The target was a Fis family transcriptional regulator from the Burkholderia cepacia complex, possibly a single domain of it. Its site was a largely helical surface, bordered by a loop near the C-terminus, that mixed hydrophobic side chains with many charged ones.

Target sequence: MDPIRARALSLEHHLALVALRTGQPSVDIIARLFNAIGAARFLHEAAHGQETPEQSRFEQAWRVLLECSNRMREGRPAAMNEADLVDLQKLVLLHDEQMATTPVHQLLAARHRLGHWLDQVAQFDWPSDDPATPIERCR

Starting 74-residue minibinder: QKKFFSSKEESQFESVEEFFIALFLVLFQVVRKLVPESNSPEEVKEAFKEMIDFFKQIVKKARKQNKDFEKEDQ

The predicted pose of the binder on its target:
């Protein structure tokens, strides 16, 4: 990747972490981190497979972002605890290393895979009434 | 939805499926924590729907940002 572009993305991701630390997230901030973590996940899977200790950290990071977004929706303080912020920062730093060391076509492939995944999430028919229903629909 | 299961990328789809289930359980637990037991089933369902609608806003923004990323690689 172009080094100037990589540094600009890194800055955006770290500024998003600052927004979470100061309790000032937005939909845009959450979405940026969701994408960074997703790209990092798919790049990691391409390099190391899906059965690594890091897999649970990517999943937990997405859960933490979701919990933050729900506190935003309720108008409650959206600040994260320090342990969660440190874990998110580790993944953002991992992604900084990926952007510096991965050929651009592989970065694009991971983003393309993330885009397909997001399209599927967007089209997922979430039930409104019964916890058992999502399992049946996912089948 | 069936396309998830018909793909030859079975590890990816199993991981995505597990994420959907895990995400739903987190959303449901959050709703159950925030809605008092005295609330009607209708109030619980409405709170859950509102939370899902907000999550959809996040996904919509993430899709747009990801598409903009792909354009800038040219």
């Amino acid at each position: 990747m172009d080094p100037i572009r990589a540094r600009a993305l890194s800055l955006e991701h770290h500024l998003a972490l600052v927004a979470l630390r100061t309790g000032q997230p937005s939909v845009d901030i959450i979405a940026r981190l969701f994408n960074a973590i997703g790209a990092a996940r798919f790049l990691h899977e391409a390099a190391h497979g899906q059965e690594t200790p890091e897999q649970s950290r990517f999943e937990q990071a997405w859960r933490v972002l979701l919990e933050c977004s729900n506190r935003m929706r309720e108008g409650r303080p959206a600040a994260m605890n320090e342990a969660d912020l440190v874990d998110l920062q580790k993944l953002v730093l991992l992604h900084d290393e990926q952007m510096a060391t991965t050929p651009v076509h592989q970065l694009l492939a991971a983003r393309h895979r993330l885009g397909h995944w997001l399209d599927q999430v967007a089209q997922f028919d979430w039930p409104s009434d019964d916890p058992a229903t999502p399992i049946e629909r996912c089948r | 939805q069936k396309k998830f299961f018909s793909s030859k990328e079975e590890s990816q789809f199993e991981s995505v499926e597990e994420f959907f289930i895990a995400l739903f359980l987190v959303l449901f637990q959050v709703v159950r924590k925030l809605v008092p037991e005295s609330n009607s089933p209708e109030e619980v369902k409405e709170a859950f729907k509102e939370m899902i609608d907000f999550f959809k806003q996040i996904v919509k923004k993430a899709r747009k940002q990801n598409k903009d990323f792909e354009k800038e690689d040219q």

In the starting design, binder helix 1 lay along target W62, L66, W117 and W126, while helix 2 ran from the C-terminal loop past target V27 and A31 to R5 and R111. All structures and effects reported here were computed, not measured. Every change was made in the binder, on the best design so far, called the working design.

F55L made no difference to predicted complex formation and was not kept. In helix 2, F55 had rested against target L66, V121 and W126, whereas leucine only grazed L66. A smaller hydrophobic side chain apparently sufficed here.

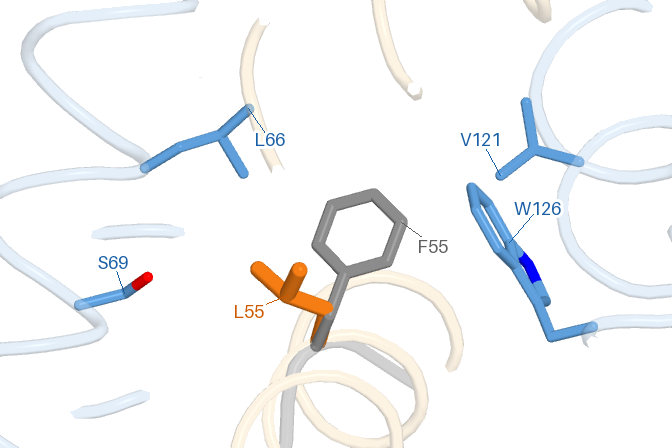
F55L with target L66, S69, V121 and W126, showing the old side chain in gray, the new one in orange and target residues in blue. Each close-up shows one of several predicted models, with close polar atoms joined by dashes; the text counts only contacts that most of the models share.

Predicted binding strength for K2R+F28I was level with the working design, which stayed in place. Loop residue K2 had no stable contact, and arginine merely brushed target R139. In helix 1, isoleucine kept the contact of F28 with target P131 and added P134 and I135, without evident benefit.

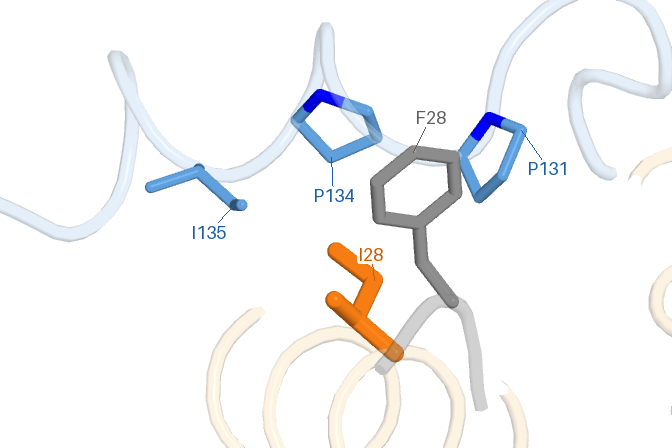
F28I beside target P131, P134 and I135.

Against the working design, L23Y+A62P was predicted to be the weaker binder and was discarded. L23 in helix 1 had lightly touched target L66. A62 in helix 2 had contacted target A31 and L118 and hydrogen-bonded to N35 through its backbone. The mutant could not be placed reliably on the target. Proline may have disrupted the helix, or tyrosine may have crowded the interface.

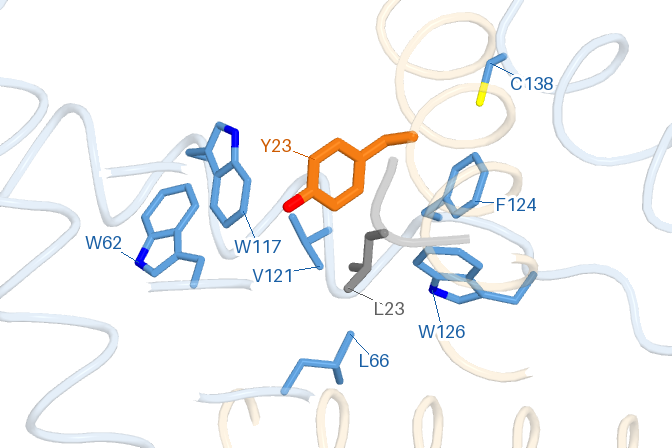
L23Y, laid onto the earlier design's pose, among target residues including W62, L66, W117 and W126.

The modelled interface of F4Y+V30S was better, and this mutant became the working design. Loop position 4 had no lasting target contact with either ring. In helix 1, V30 had leaned on target N70, and serine hydrogen-bonded to it instead, a plausible advantage beside a polar amide. Binder F19 also gained contacts with target F34 and V121. Neither change was tested alone.

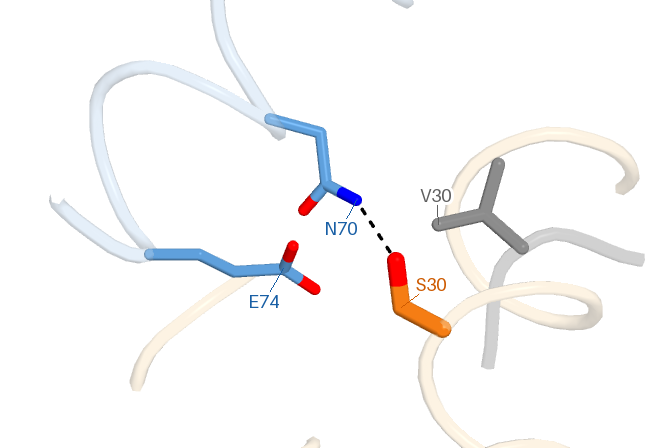
V30S near target N70 and E74.

Q12W+F69W left the predicted interaction undisturbed and was not adopted. Q12 in helix 1 had skimmed target W117 and Q120, but tryptophan found no consistent partner. Late in helix 2, W69 retained the contacts of F69 with target M1, L9, L108 and R111, and added L107 and R5, the latter with a backbone hydrogen bond. The wider footprint brought no net gain.

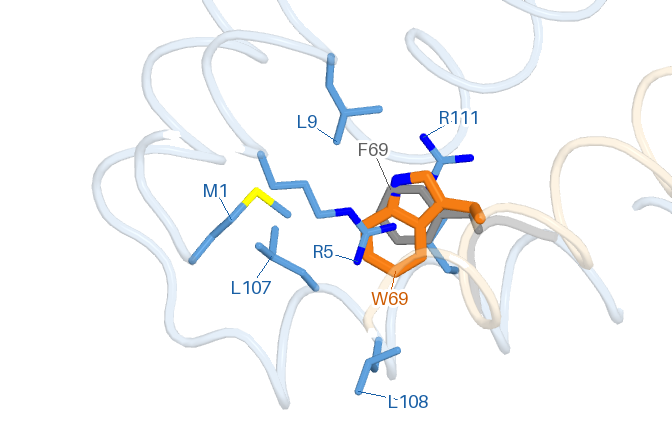
F69W with target M1, R5, L9, L107, L108 and R111.

When the binder carried V59Y+E72D, both in helix 2, predicted binding was impaired, and the pair was dropped. V59 had fitted against target V121 and A122, while the bulkier tyrosine met L66 and V121 and lost A122. The shorter aspartate gave up the salt bridge from E72 to target R5. Poorer fit, shorter reach or both could have been responsible.

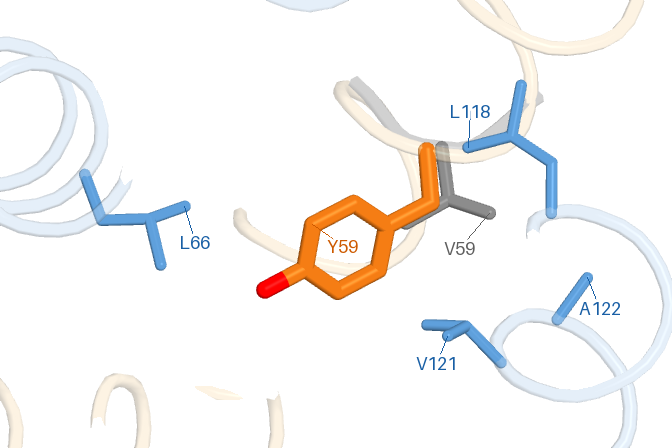
V59Y among target L66, L118, V121 and A122.

F20M+R63I had no consequence for predicted complex formation, so the working design stood. In helix 1, methionine preserved the contacts of F20 with target V121 and F124 but not W126. In helix 2, binder R63 had touched target L118, D119 and A122 and formed a salt bridge with D119; isoleucine kept only L118. That bridge appeared dispensable in this combination.

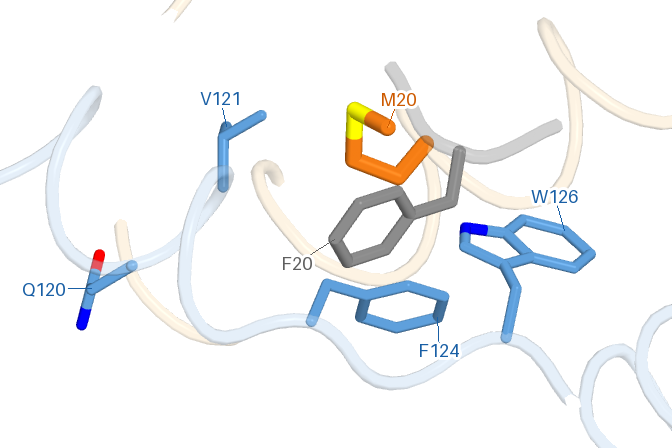
F20M next to target Q120, V121, F124 and W126.

Computed binding strength for Q57F+Q65E, both in helix 2, matched the working design, and neither change was retained. Phenylalanine made fuller contact with target V27 than Q57 had. Q65 had hydrogen-bonded to target D28, N35 and the R32 backbone, whereas glutamate kept the N35 bond and formed a salt bridge with R111. One polar arrangement may simply have replaced another.

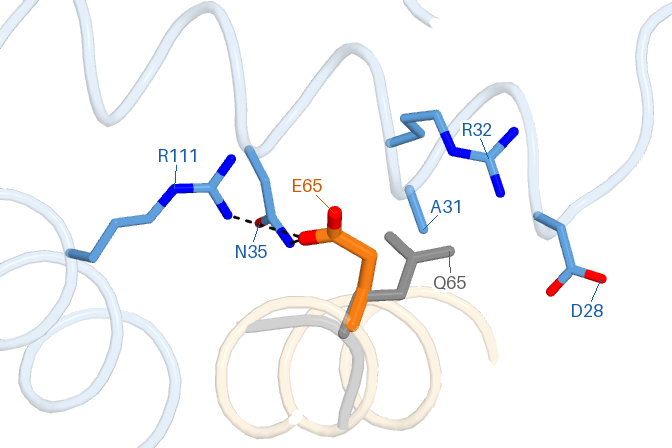
Q65E with target D28, A31, R32, N35 and R111.

Relative to the working design, S15L was predicted to be the stronger binder and was carried forward. S15 in helix 1 had made only marginal contact with target R41 and W117, while leucine settled against F42 and W117. Covering these aromatic side chains with a hydrophobic one probably explained the gain, which belonged to this single change.

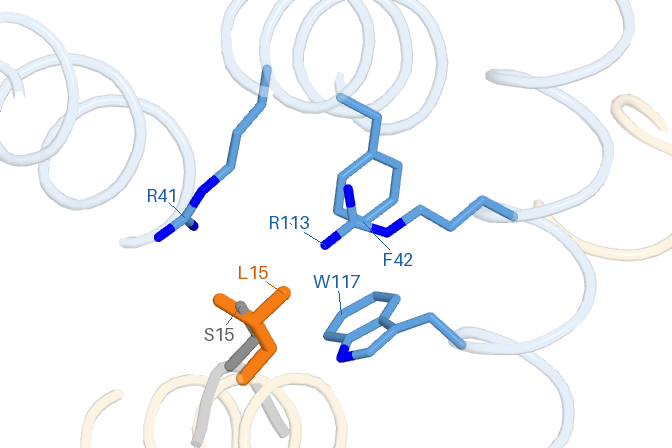
S15L beside target R41, F42, R113 and W117.

The modelled interface of F24Y+V26T, both in helix 1, was worse, and the mutant was set aside. F24 had contacted target P127 and R137; tyrosine met W126 and P127 and hydrogen-bonded to the P127 backbone. V26 had lain against target L66, E67 and N70, but the more polar threonine touched only target R63. The binder shifted and its L15 left target F42 and W117, which may have outweighed the new bond.

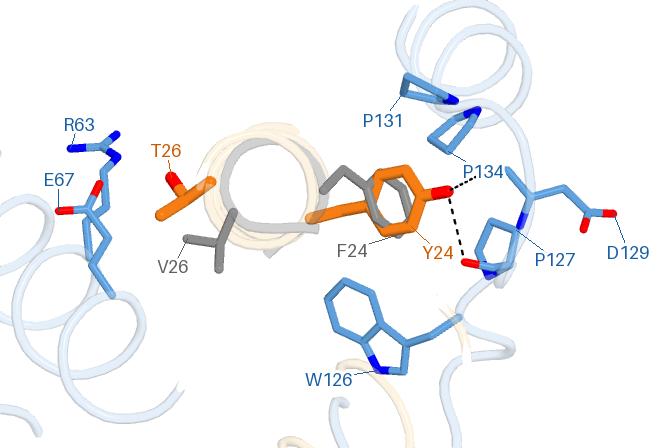
F24Y+V26T with target residues including R63, E67, W126 and P127.

Q12N+D73N reinforced the predicted interaction and became the working design. In helix 1, Q12 had only loosely approached target R113, H116, W117 and Q120. The shorter asparagine hydrogen-bonded to R113 and rested on W117, and neighboring binder S11 also bonded to R113. At the end of helix 2, N73 exchanged the salt bridge between D73 and target R5 for contact with L108. The bonds to R113 offered a likely explanation, although the two changes were not separated.

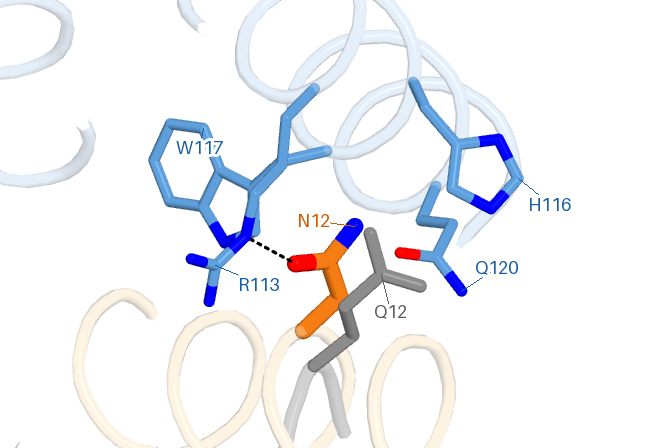
Q12N with target R113, H116, W117 and Q120.

Introducing F55Q impaired predicted binding, and the change was rejected. In this background, F55 had spanned target L66, S69, N70 and W126. Glutamine kept W126 and hydrogen-bonded to S69 but lost L66 and N70. Since leucine had been tolerated earlier, the position seemed to need hydrophobic character more than an aromatic ring.

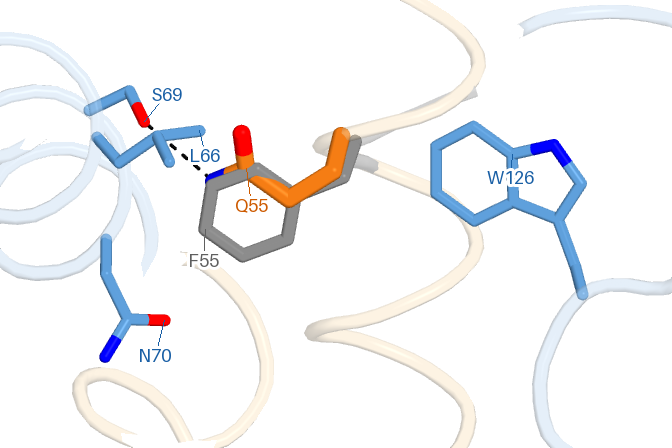
F55Q among target L66, S69, N70 and W126.

E50S produced neither gain nor loss in predicted complex formation and was not kept. Neither glutamate nor serine at this helix 2 position made a persistent target contact, consistent with the absence of an effect.

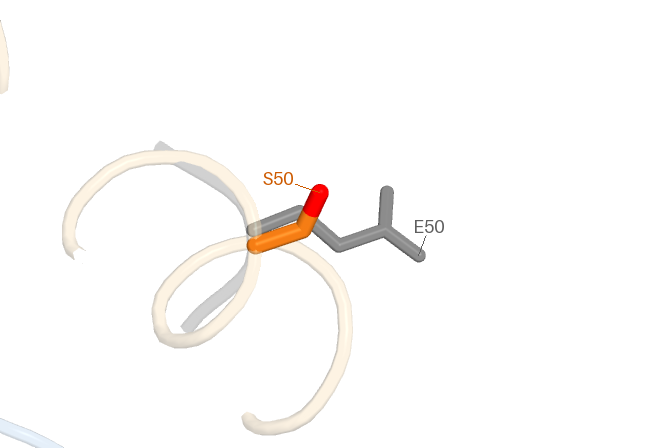
E50S, with no target residue close enough to be drawn.

Predicted binding strength for V44P+F69L, both in helix 2, equalled that of the working design, which was retained. Proline lost the contact between V44 and target P131. Leucine held target L9 and R111 but, unlike F69, missed M1. Together with the tryptophan result, this suggested that position 69 accepted hydrophobic side chains of varied size.

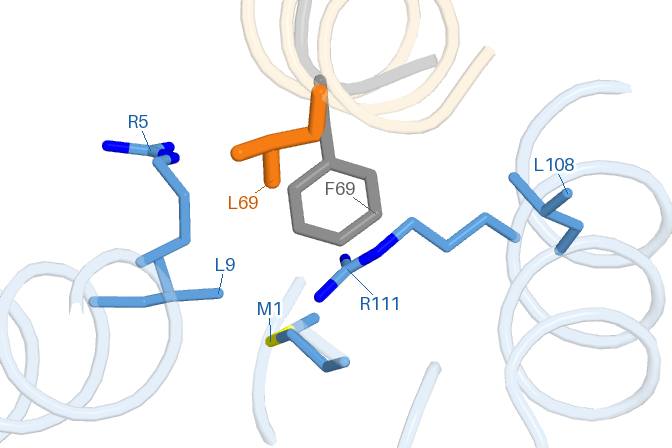
F69L near target M1, R5, L9, L108 and R111.

Compared with the working design, V44M+K49R was predicted to be an equally good binder and was not taken up. In helix 2, methionine also lost the contact of V44 with target P131, and arginine traded the contact of K49 with target D129 for a glancing one with S128. These contacts with the target loop appeared to contribute little.

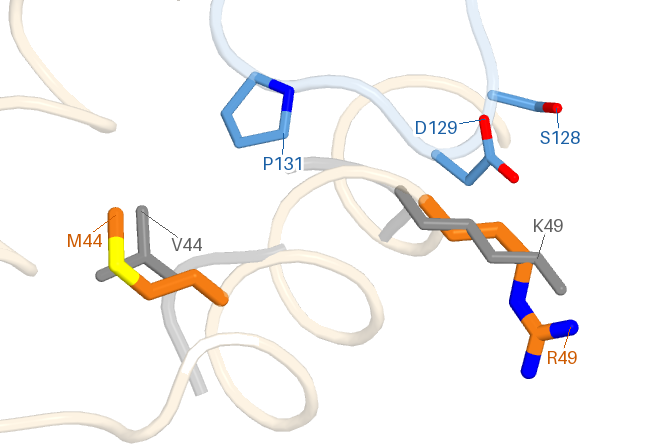
V44M+K49R beside target S128, D129 and P131.

The modelled interface of F19D+Q57L was poorer, and the mutant was discarded. F19 in helix 1 had nestled among target F34, L66, W117, V121 and W126. Aspartate kept only W117 of these, hydrogen-bonding to it, and formed a salt bridge with target R41. In helix 2, leucine had less contact with target V27 than Q57 had. The binder moved, losing the bonds from its S11 to target Q50 and R113. Placing a charge in the hydrophobic cluster was the likelier cause, though it was not tested alone.

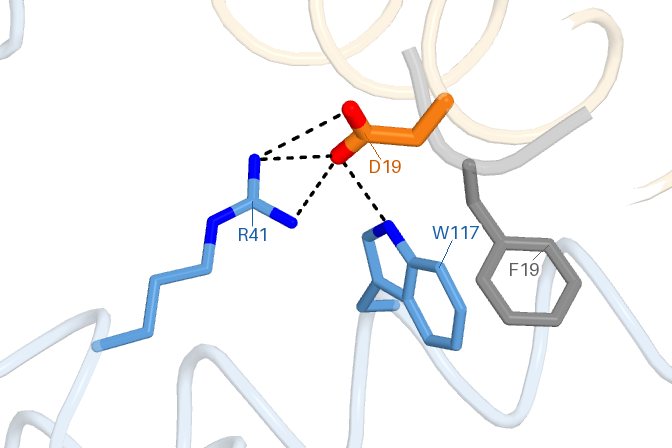
F19D with target R41 and W117, the old binder laid onto the new pose.

F20H+K49R undermined the predicted interaction and was not adopted. Histidine in helix 1 kept the contacts of F20 with target F124 and W126 but lost V121, and binder S11 and N12 lost their bonds to target R113. In helix 2, R49 turned the contact of K49 with target D129 into a salt bridge. Because K49R and F20M had each been tolerated in other pairs, the more polar histidine was the probable liability.

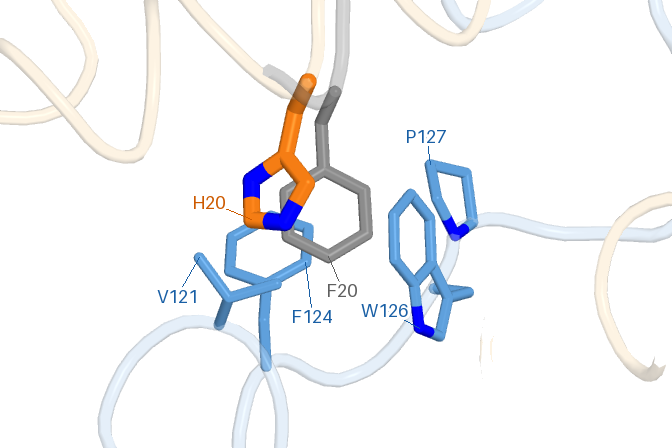
F20H near target V121, F124, W126 and P127.

The best design overall carried F4Y+Q12N+S15L+V30S+D73N. It was predicted to bind far better than the starting design, and its interface was modelled with confidence.

Final sequence: QKKYFSSKEESNFELVEEFFIALFLVLFQSVRKLVPESNSPEEVKEAFKEMIDFFKQIVKKARKQNKDFEKENQ

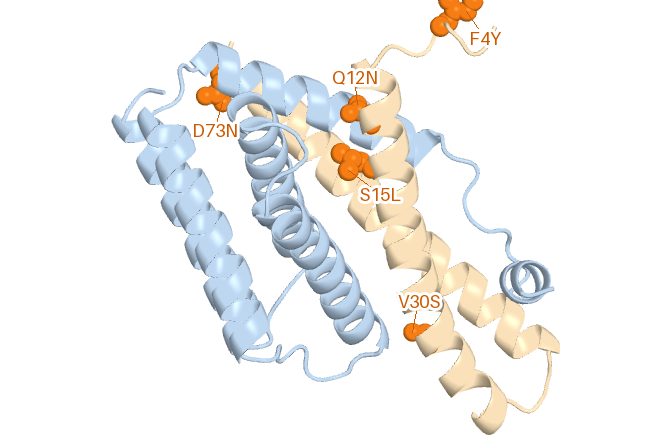
The whole final complex, with the target in pale blue, the binder in pale orange and the side chains that differ from the start as orange spheres.

Overall, the predictions favored hydrophobic side chains at binder positions 15, 19, 20 and 55, covering target F34, F42, L66, W117, V121, F124 and W126. The clearest evidence came from the single changes at 15 and 55. Around this core they favored small, neutral hydrogen-bonding residues, with N12 facing target R113 and S30 facing target N70, although each arrived with a second change. Binder positions 44, 50 and 69 tolerated the replacements tried, as did 57, 63 and 65 in certain pairs.

The predictions disfavored polar or charged residues at binder positions 19, 20 and 55, even where these formed new hydrogen bonds or a salt bridge. On the less certain evidence of paired changes, they also favored keeping compact residues at V26, V59 and A62, avoiding tyrosine at 23 and 24, and leaving E72 long enough to reach target R5.